Mutations in a nanobody against A-type ATP synthase subunit E

A surface rich in charged and polar side chains poses a chemical problem for a binder, which must make up for the water it displaces through hydrogen bonds and close packing. The site studied here, on subunit E of the A-type ATP synthase from Methanomicrobia, mixed such residues with some nonpolar ones across helices, strands and loops. All structures and outcomes below are predictions from a structural model, plausible but unverified by experiment.

Target sequence: MGLEIVVKDIQEGARAEVSRIKAEGDAKASEIINEAKEIQKKTLGDSLAKAEEDLQSLHQQVISSANLEVKRITLNKRKELLDTVYNQTVENIKSMPASKKEELLKSILDKHEASGARAYSSKESEELVKKLTSLSYAGNIDSIGGIVLENEDRTVRLDFTYDSILKSVYERSLKQISDILYG

Starting nanobody sequence: QVQLVESGGGSVQAGGSLRLSCAASGTTFFINNWGWFRQAPGKEREGVAALSYIGDTTYYADSVKGRFTVSLDNAKNTVYLQMNSLKPEDTALYYCAASTLNVSGIGPESLVDYWGQGTQVTVSA

This is the structural model for those sequences.
Amino acid sequence: MGLEIVVKDIQEGARAEVSRIKAEGDAKASEIINEAKEIQKKTLGDSLAKAEEDLQSLHQQVISSANLEVKRITLNKRKELLDTVYNQTVENIKSMPASKKEELLKSILDKHEASGARAYSSKESEELVKKLTSLSYAGNIDSIGGIVLENEDRTVRLDFTYDSILKSVYERSLKQISDILYG
Amino acid sequence: QVQLVESGGGSVQAGGSLRLSCAASGTTFFINNWGWFRQAPGKEREGVAALSYIGDTTYYADSVKGRFTVSLDNAKNTVYLQMNSLKPEDTALYYCAASTLNVSGIGPESLVDYWGQGTQVTVSA
């Protein structure tokens, strides 16, 4: 009677202690698992948000680079066309009929001869210039055509060469292209 | 059609400085020369300074060399005349001028295609 009751009381106390320890362990394990799940959920959310941000940034970079490249290609084609037109115009001037060259030179001299004392031209044009003006012929210049007039004291020079006119138009056209690229 | 509008004139004592401005509008693409002329009371208009766009070269009358500086701001289509160490003999009506001709030097006024209205500069002793 006494020994059996004492053994039963010890067994009931041991089972209650095991149940308490197991419940504490289950609660602690559940807390650890839930903390890990929250960290995993946050880490995944942070990674997806970062990836979306990086994709948006990359998309903007690609669009900006493509627009810049199209602009460069377009303006480079404009420059190539300008160079072609310039070279074609030089060739057309060189092949101009002699009667047309004389007509243009006479028109210049009719308007501006009184402003000059000396004339310069290409070697090819020298005899024509001497024929058309009473101004002193002062020498040859490297030119595809036209005339330069200079006043008596050499302080003022009027440049009616085709080279100078074409260079002016070309340089202004290049500046317009440059302003589009860098403005 | 090009319009030129001067500004920056006024009164200053001898030794002072002024900067004139000339704003250009319209079809300025073919302007090859910019310049400043002045007309003192009782005198003929005279060239003071010029700027050749091609070659980026400036020219000055002997009476203003070292004291005046002409410049161009292409972005604003505006020509400037910086006038330093001003003298009473610099008193005049100052005109902005533009030409489509390619001129080296201060060209005669007969070569000017477009004139401004003029701005008065007065230098007191």

Numbering is sequential along each chain and follows no antibody scheme. Each trial mutated the baseline, the best design up to that point, and was compared with it.

The first trial changed Y to L at position 53, in the binder's CDR2, and the variant was predicted to bind more loosely. Y53 had packed against R172 on a target helix, whereas leucine only grazed it. The aromatic face probably suited the flat guanidinium group better. The starting design remained the baseline.

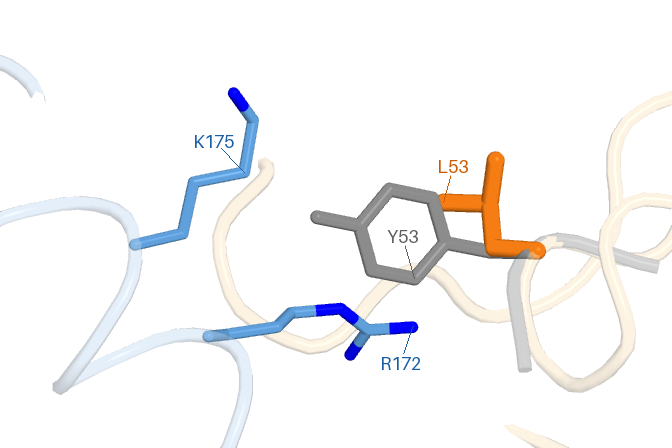
Y to L at position 53 near target R172 and K175, with the old side chain gray, the new one orange and target residues blue. Dashes in these pictures mark polar contacts in a single prediction; a bond that most other predictions lack is treated as absent in the text.

All told, S to K at position 104, in CDR3, weakened predicted binding and was dropped. Both residues made a backbone-to-backbone hydrogen bond with R157 on a target strand. Lysine added no contact, and its positive charge may have been unwelcome beside the arginine.

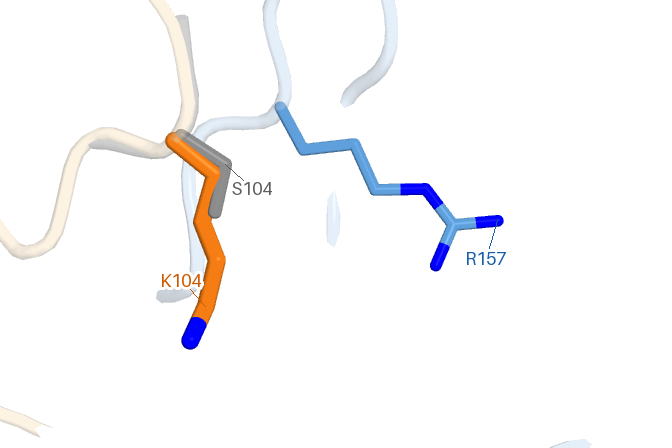
S to K at position 104, with target R157.

For N to S at position 102, also in CDR3, modelled binding became much worse, and the mutation was discarded. N102 had packed on target D159 and shared a backbone hydrogen bond with it, but the variant could not be placed reliably. Serine has the same backbone groups, which suggested that the asparagine side chain helped seat the loop.

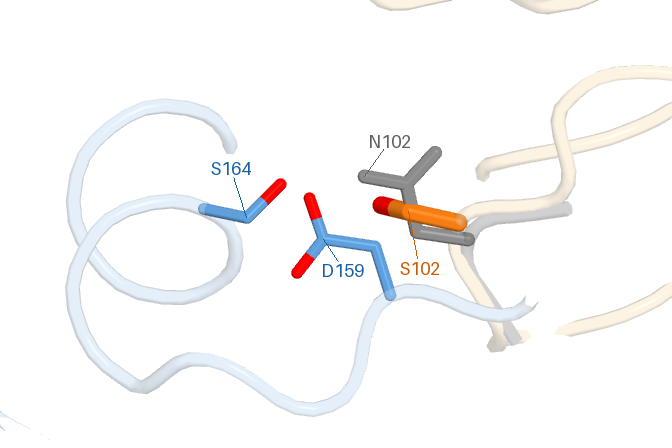
N to S at position 102, with target D159 and S164.

With I to Y at position 106 introduced, predicted affinity fell sharply. This CDR3 isoleucine had only brushed the target loop residues T155 and V156, yet the variant had no dependable binding orientation. Such light contacts did not explain the loss. The baseline stood.

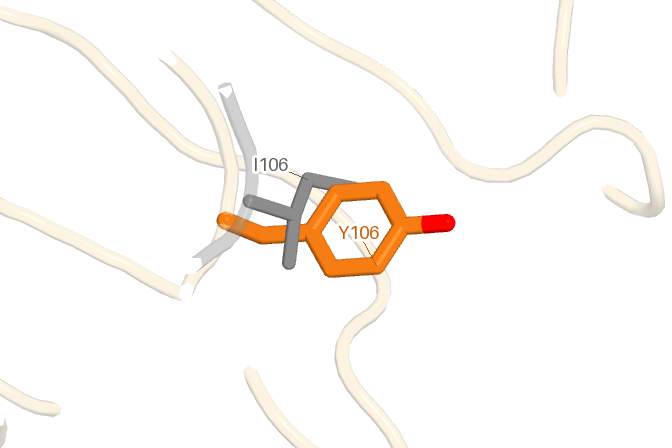
I to Y at position 106, overlaid on the baseline pose.

In the fifth trial, S to L at position 52 and S to W at position 104 together appeared to boost modelled binding. CDR2 position 52 made no stable target contact as either residue. W104 kept the backbone bond to target R157 and added packing against it, as an indole ring can on arginine. Binder N32 lost its hydrogen bond to target S168, and N102 its packing on D159. Tryptophan offered the more visible explanation, but neither mutation was tested alone. Both entered the baseline.

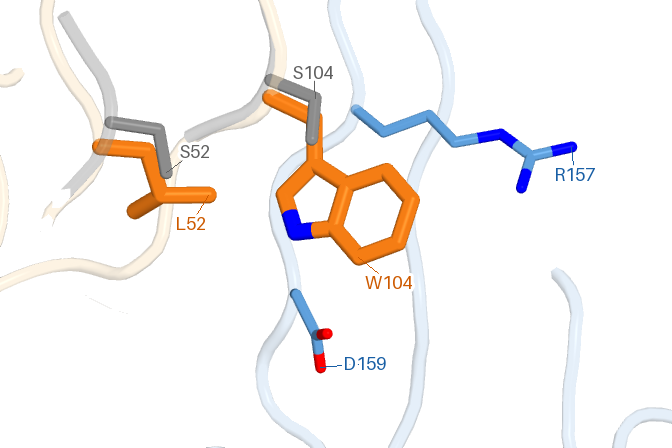
S to W at position 104 and S to L at position 52, with target R157 and D159.

Once N to G at position 102 was made, the binder was expected to hold the target far more loosely. In this baseline, N102 formed hydrogen bonds with the target's D159 backbone and with S168. The glycine variant gave no trustworthy complex, perhaps because it lacked the amide side chain and loosened the loop. Asparagine was retained.

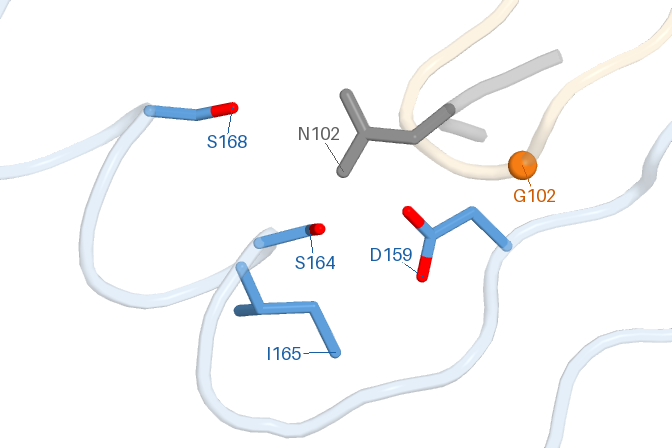
N to G at position 102, overlaid on the baseline pose, with target D159, S164, I165 and S168.

Overall, Y to R at position 53 gave much weaker predicted binding. Arginine packed on target R172 as tyrosine had, but brought two positive charges close together. Repulsion was a plausible cost in this setting, and the baseline was unchanged.

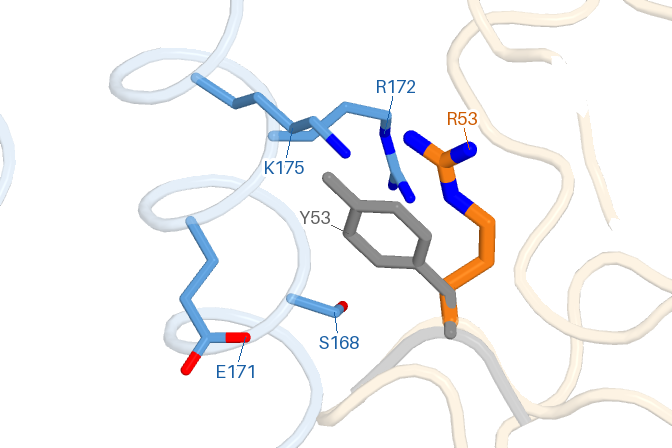
Y to R at position 53, with target S168, E171, R172 and K175.

When N to S at position 102, G to S at position 105 and S to H at position 110 were combined in CDR3, computed binding became far worse. N102 had bonded to target D159 and S168, while G105 and S110 only skimmed T155 and S115, respectively. The variant's placement was uncertain, and it was set aside. Serine at 102 had been damaging alone in the starting design, so it may have sufficed here.

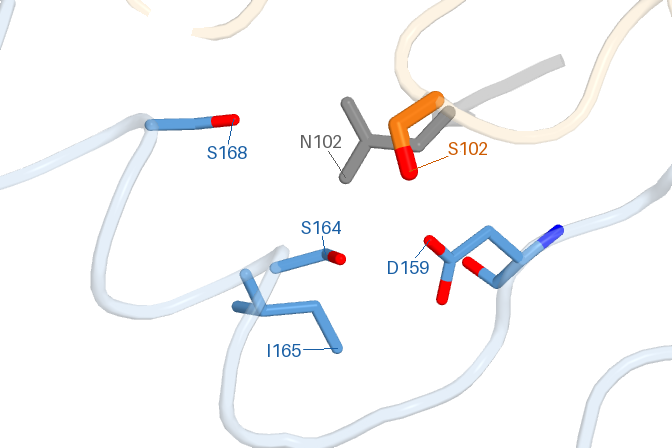
N to S at position 102, overlaid on the baseline pose, with target D159, S164, I165 and S168.

With L to F at position 101 in place, predicted affinity dropped steeply. This CDR3 leucine had packed against the rings of target H112 and F160, whereas the variant found no reliable fit. The larger, more rigid phenylalanine may have been unable to occupy the same space. Leucine stayed.

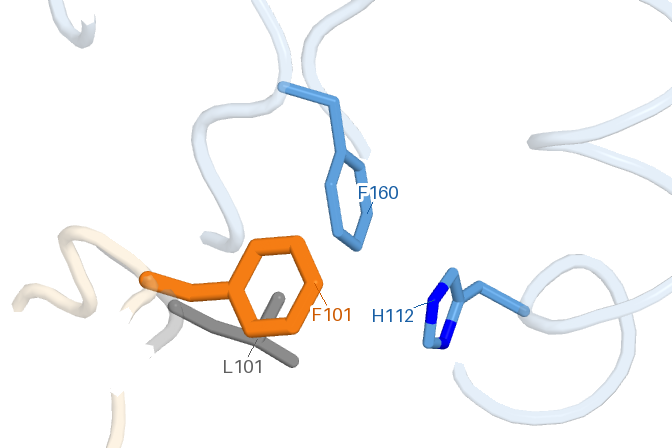
L to F at position 101, with target H112 and F160.

The tenth trial joined Y to R at position 53, I to L at position 54 and V to I at position 103, and the set appeared to strengthen predicted binding. In CDR3, V103 had only grazed target V156 and R157, while the larger I103 packed on the hydrophobic L158. In CDR2, L54 packed on target S164 and K167 as isoleucine had. R53 again lay against the like charge of R172, and binder I31 lost its backbone bond to that residue. Since R53 alone had been strongly unfavorable, one or both accompanying mutations presumably offset or relieved its cost. All three were carried forward.

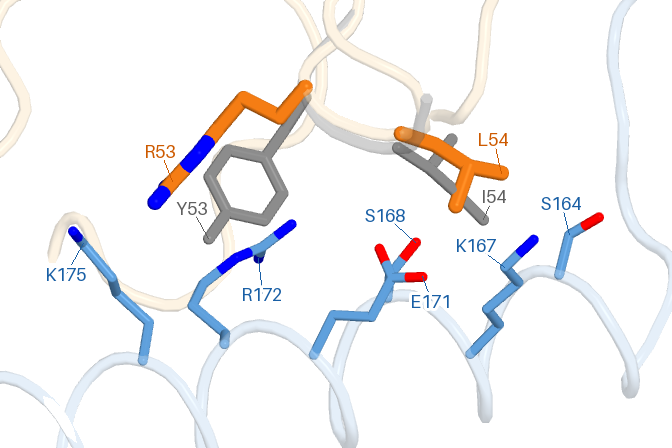
I to L at position 54 and Y to R at position 53, with target S164, K167, S168, E171, R172 and K175.

After L to F at position 54 and I to G at position 106, the binder was modelled as binding far more loosely. L54 had rested on target S164 and K167, and I106 had lightly touched V156. No convincing arrangement emerged for the variant, which was discarded. A poorly fitting ring, a more flexible CDR3 or both could have been responsible.

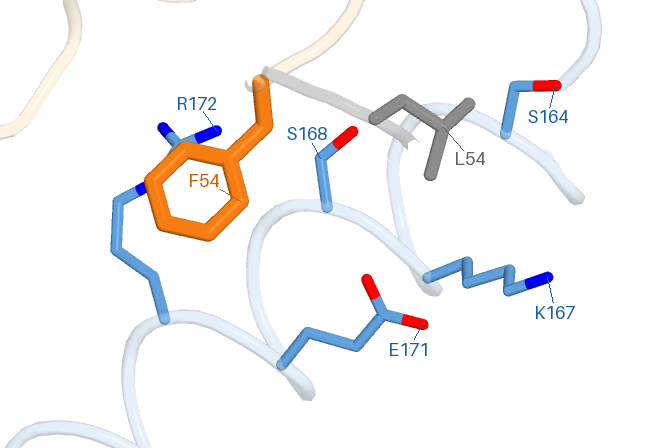
L to F at position 54, overlaid on the baseline pose, with target S164, K167, S168, E171 and R172.

Taken together, F to I at position 29 and N to R at position 102 greatly weakened predicted binding and were not kept. F29, in CDR1, had packed on target V169, R172 and Q176 and made a backbone hydrogen bond to R172, while N102 paired with the D159 backbone. The variant could not be positioned with confidence. It disturbed two separate patches, so the loss could not be assigned to either.

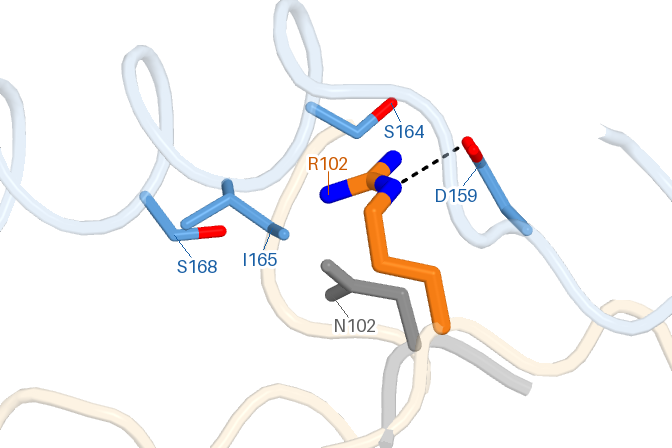
N to R at position 102, with target D159, S164, I165 and S168.

As for F to V at position 29 with L to M at position 54, modelled binding worsened greatly, and the baseline stood. The complex was too uncertain to show whether F29's contacts around target R172, or L54's with S164 and K167, had any replacement. Valine may have been too small to cover the helix as phenylalanine did, although methionine could also have contributed.

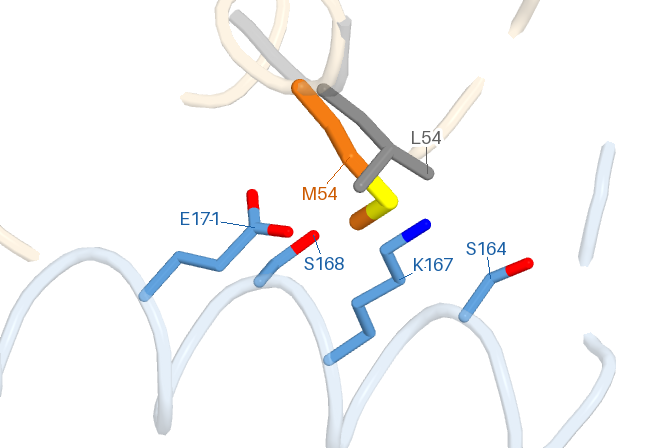
L to M at position 54, overlaid on the baseline pose, with target S164, K167, S168 and E171.

With W to Y at position 34 introduced in CDR1, predicted affinity rose. Neither residue made a persistent contact with the target, so the contacts did not account for the gain. An indirect effect on the neighboring loops was possible. This variant became the baseline.

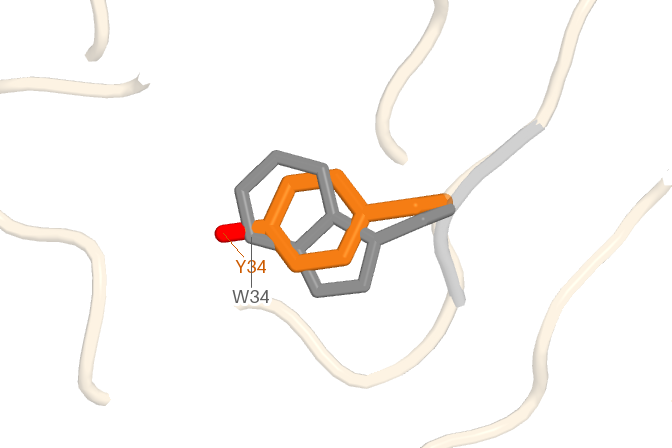
W to Y at position 34, with the previous binder overlaid on the new pose.

N to W at position 32 and G to F at position 107 appeared to compromise modelled binding severely, and both were dropped. N32, in CDR1, had formed a hydrogen bond to target R172, and G107, in CDR3, had just reached V156. The variant lacked a reliable binding mode. Tryptophan removed an amide able to accept a bond from arginine, and either large ring may have crowded the interface.

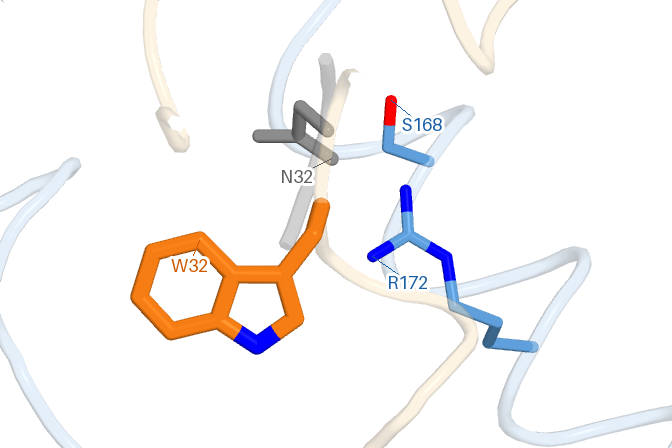
N to W at position 32, overlaid on the baseline pose, with target S168 and R172.

Once T to P at position 100, L to N at position 101 and G to R at position 105 were made, the binder was predicted to bind far more loosely. T100 had lacked a consistent target contact, L101 had packed on target H112 and F160, and G105 had brushed T155. The variant's position was unresolved. Asparagine probably suited those rings poorly, but the other mutations could also have distorted CDR3. None was retained.

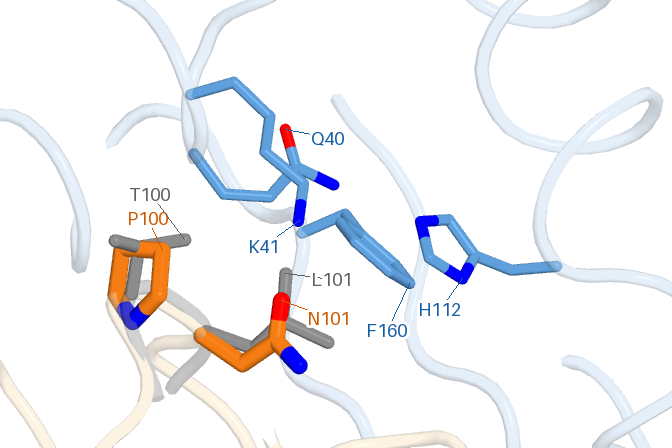
L to N at position 101 and T to P at position 100, overlaid on the baseline pose, with target Q40, K41, H112 and F160.

On balance, L to Y at position 54 weakened predicted binding. Tyrosine kept leucine's packing on target K167 but lost that on S164, while framework residue N74 of the binder gained packing on target K175. The ring apparently fitted this helix surface less well, and leucine was kept.

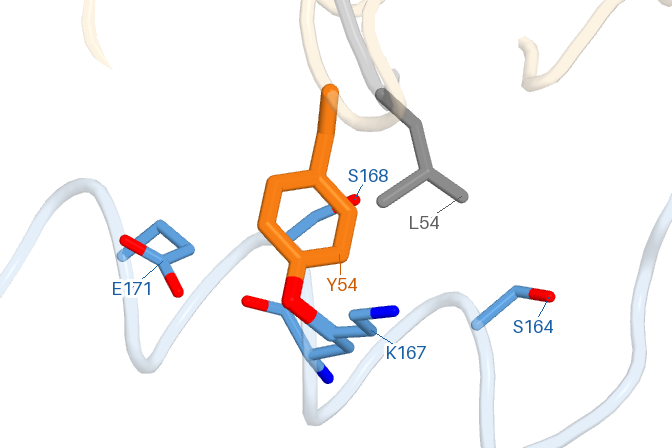
L to Y at position 54, with target S164, K167, S168 and E171.

The best design was therefore that of trial 14, carrying Y34, L52, R53, L54, I103 and W104. It was predicted to bind far better than the starting design, with a confidently modelled interface in which I31 again made its backbone bond to target R172, N102 again packed on D159, and W104 also formed a hydrogen bond with D159.

Final nanobody sequence: QVQLVESGGGSVQAGGSLRLSCAASGTTFFINNYGWFRQAPGKEREGVAALLRLGDTTYYADSVKGRFTVSLDNAKNTVYLQMNSLKPEDTALYYCAASTLNIWGIGPESLVDYWGQGTQVTVSA

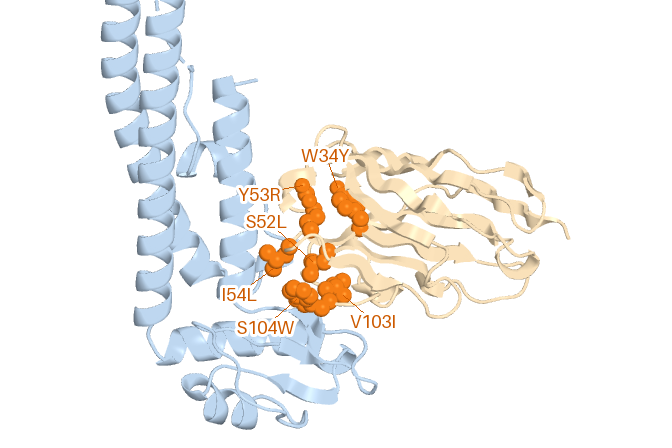
The final complex, with the target pale blue, the binder pale orange and side chains that differ from the start as orange spheres.

The predictions favored a binder whose CDR3 paired its backbone with target R157 and D159, through positions 104 and 102. Asparagine was preferred at 102, and leucine at 101 against target H112 and F160. The best design also placed tryptophan at 104 against R157, and aliphatic side chains at 103 and 111 against L158. Along the target helix, it used the aromatic F29 on V169, R172 and Q176, hydrogen bonds from I31 and N32 to R172, and the aliphatic L54 on S164 and K167. Away from direct contact, tyrosine was favored over tryptophan at 34.

The predictions argued against serine or glycine at binder position 102, phenylalanine at 101, lysine at 104, leucine at 53 and tyrosine at 54 or 106. Smaller side chains at 29 also fared poorly, though only in combination with other mutations. Arginine at 53 was tolerated only in the company of L54 and I103, so the predictions gave no general support for placing positive charge beside this target's arginines.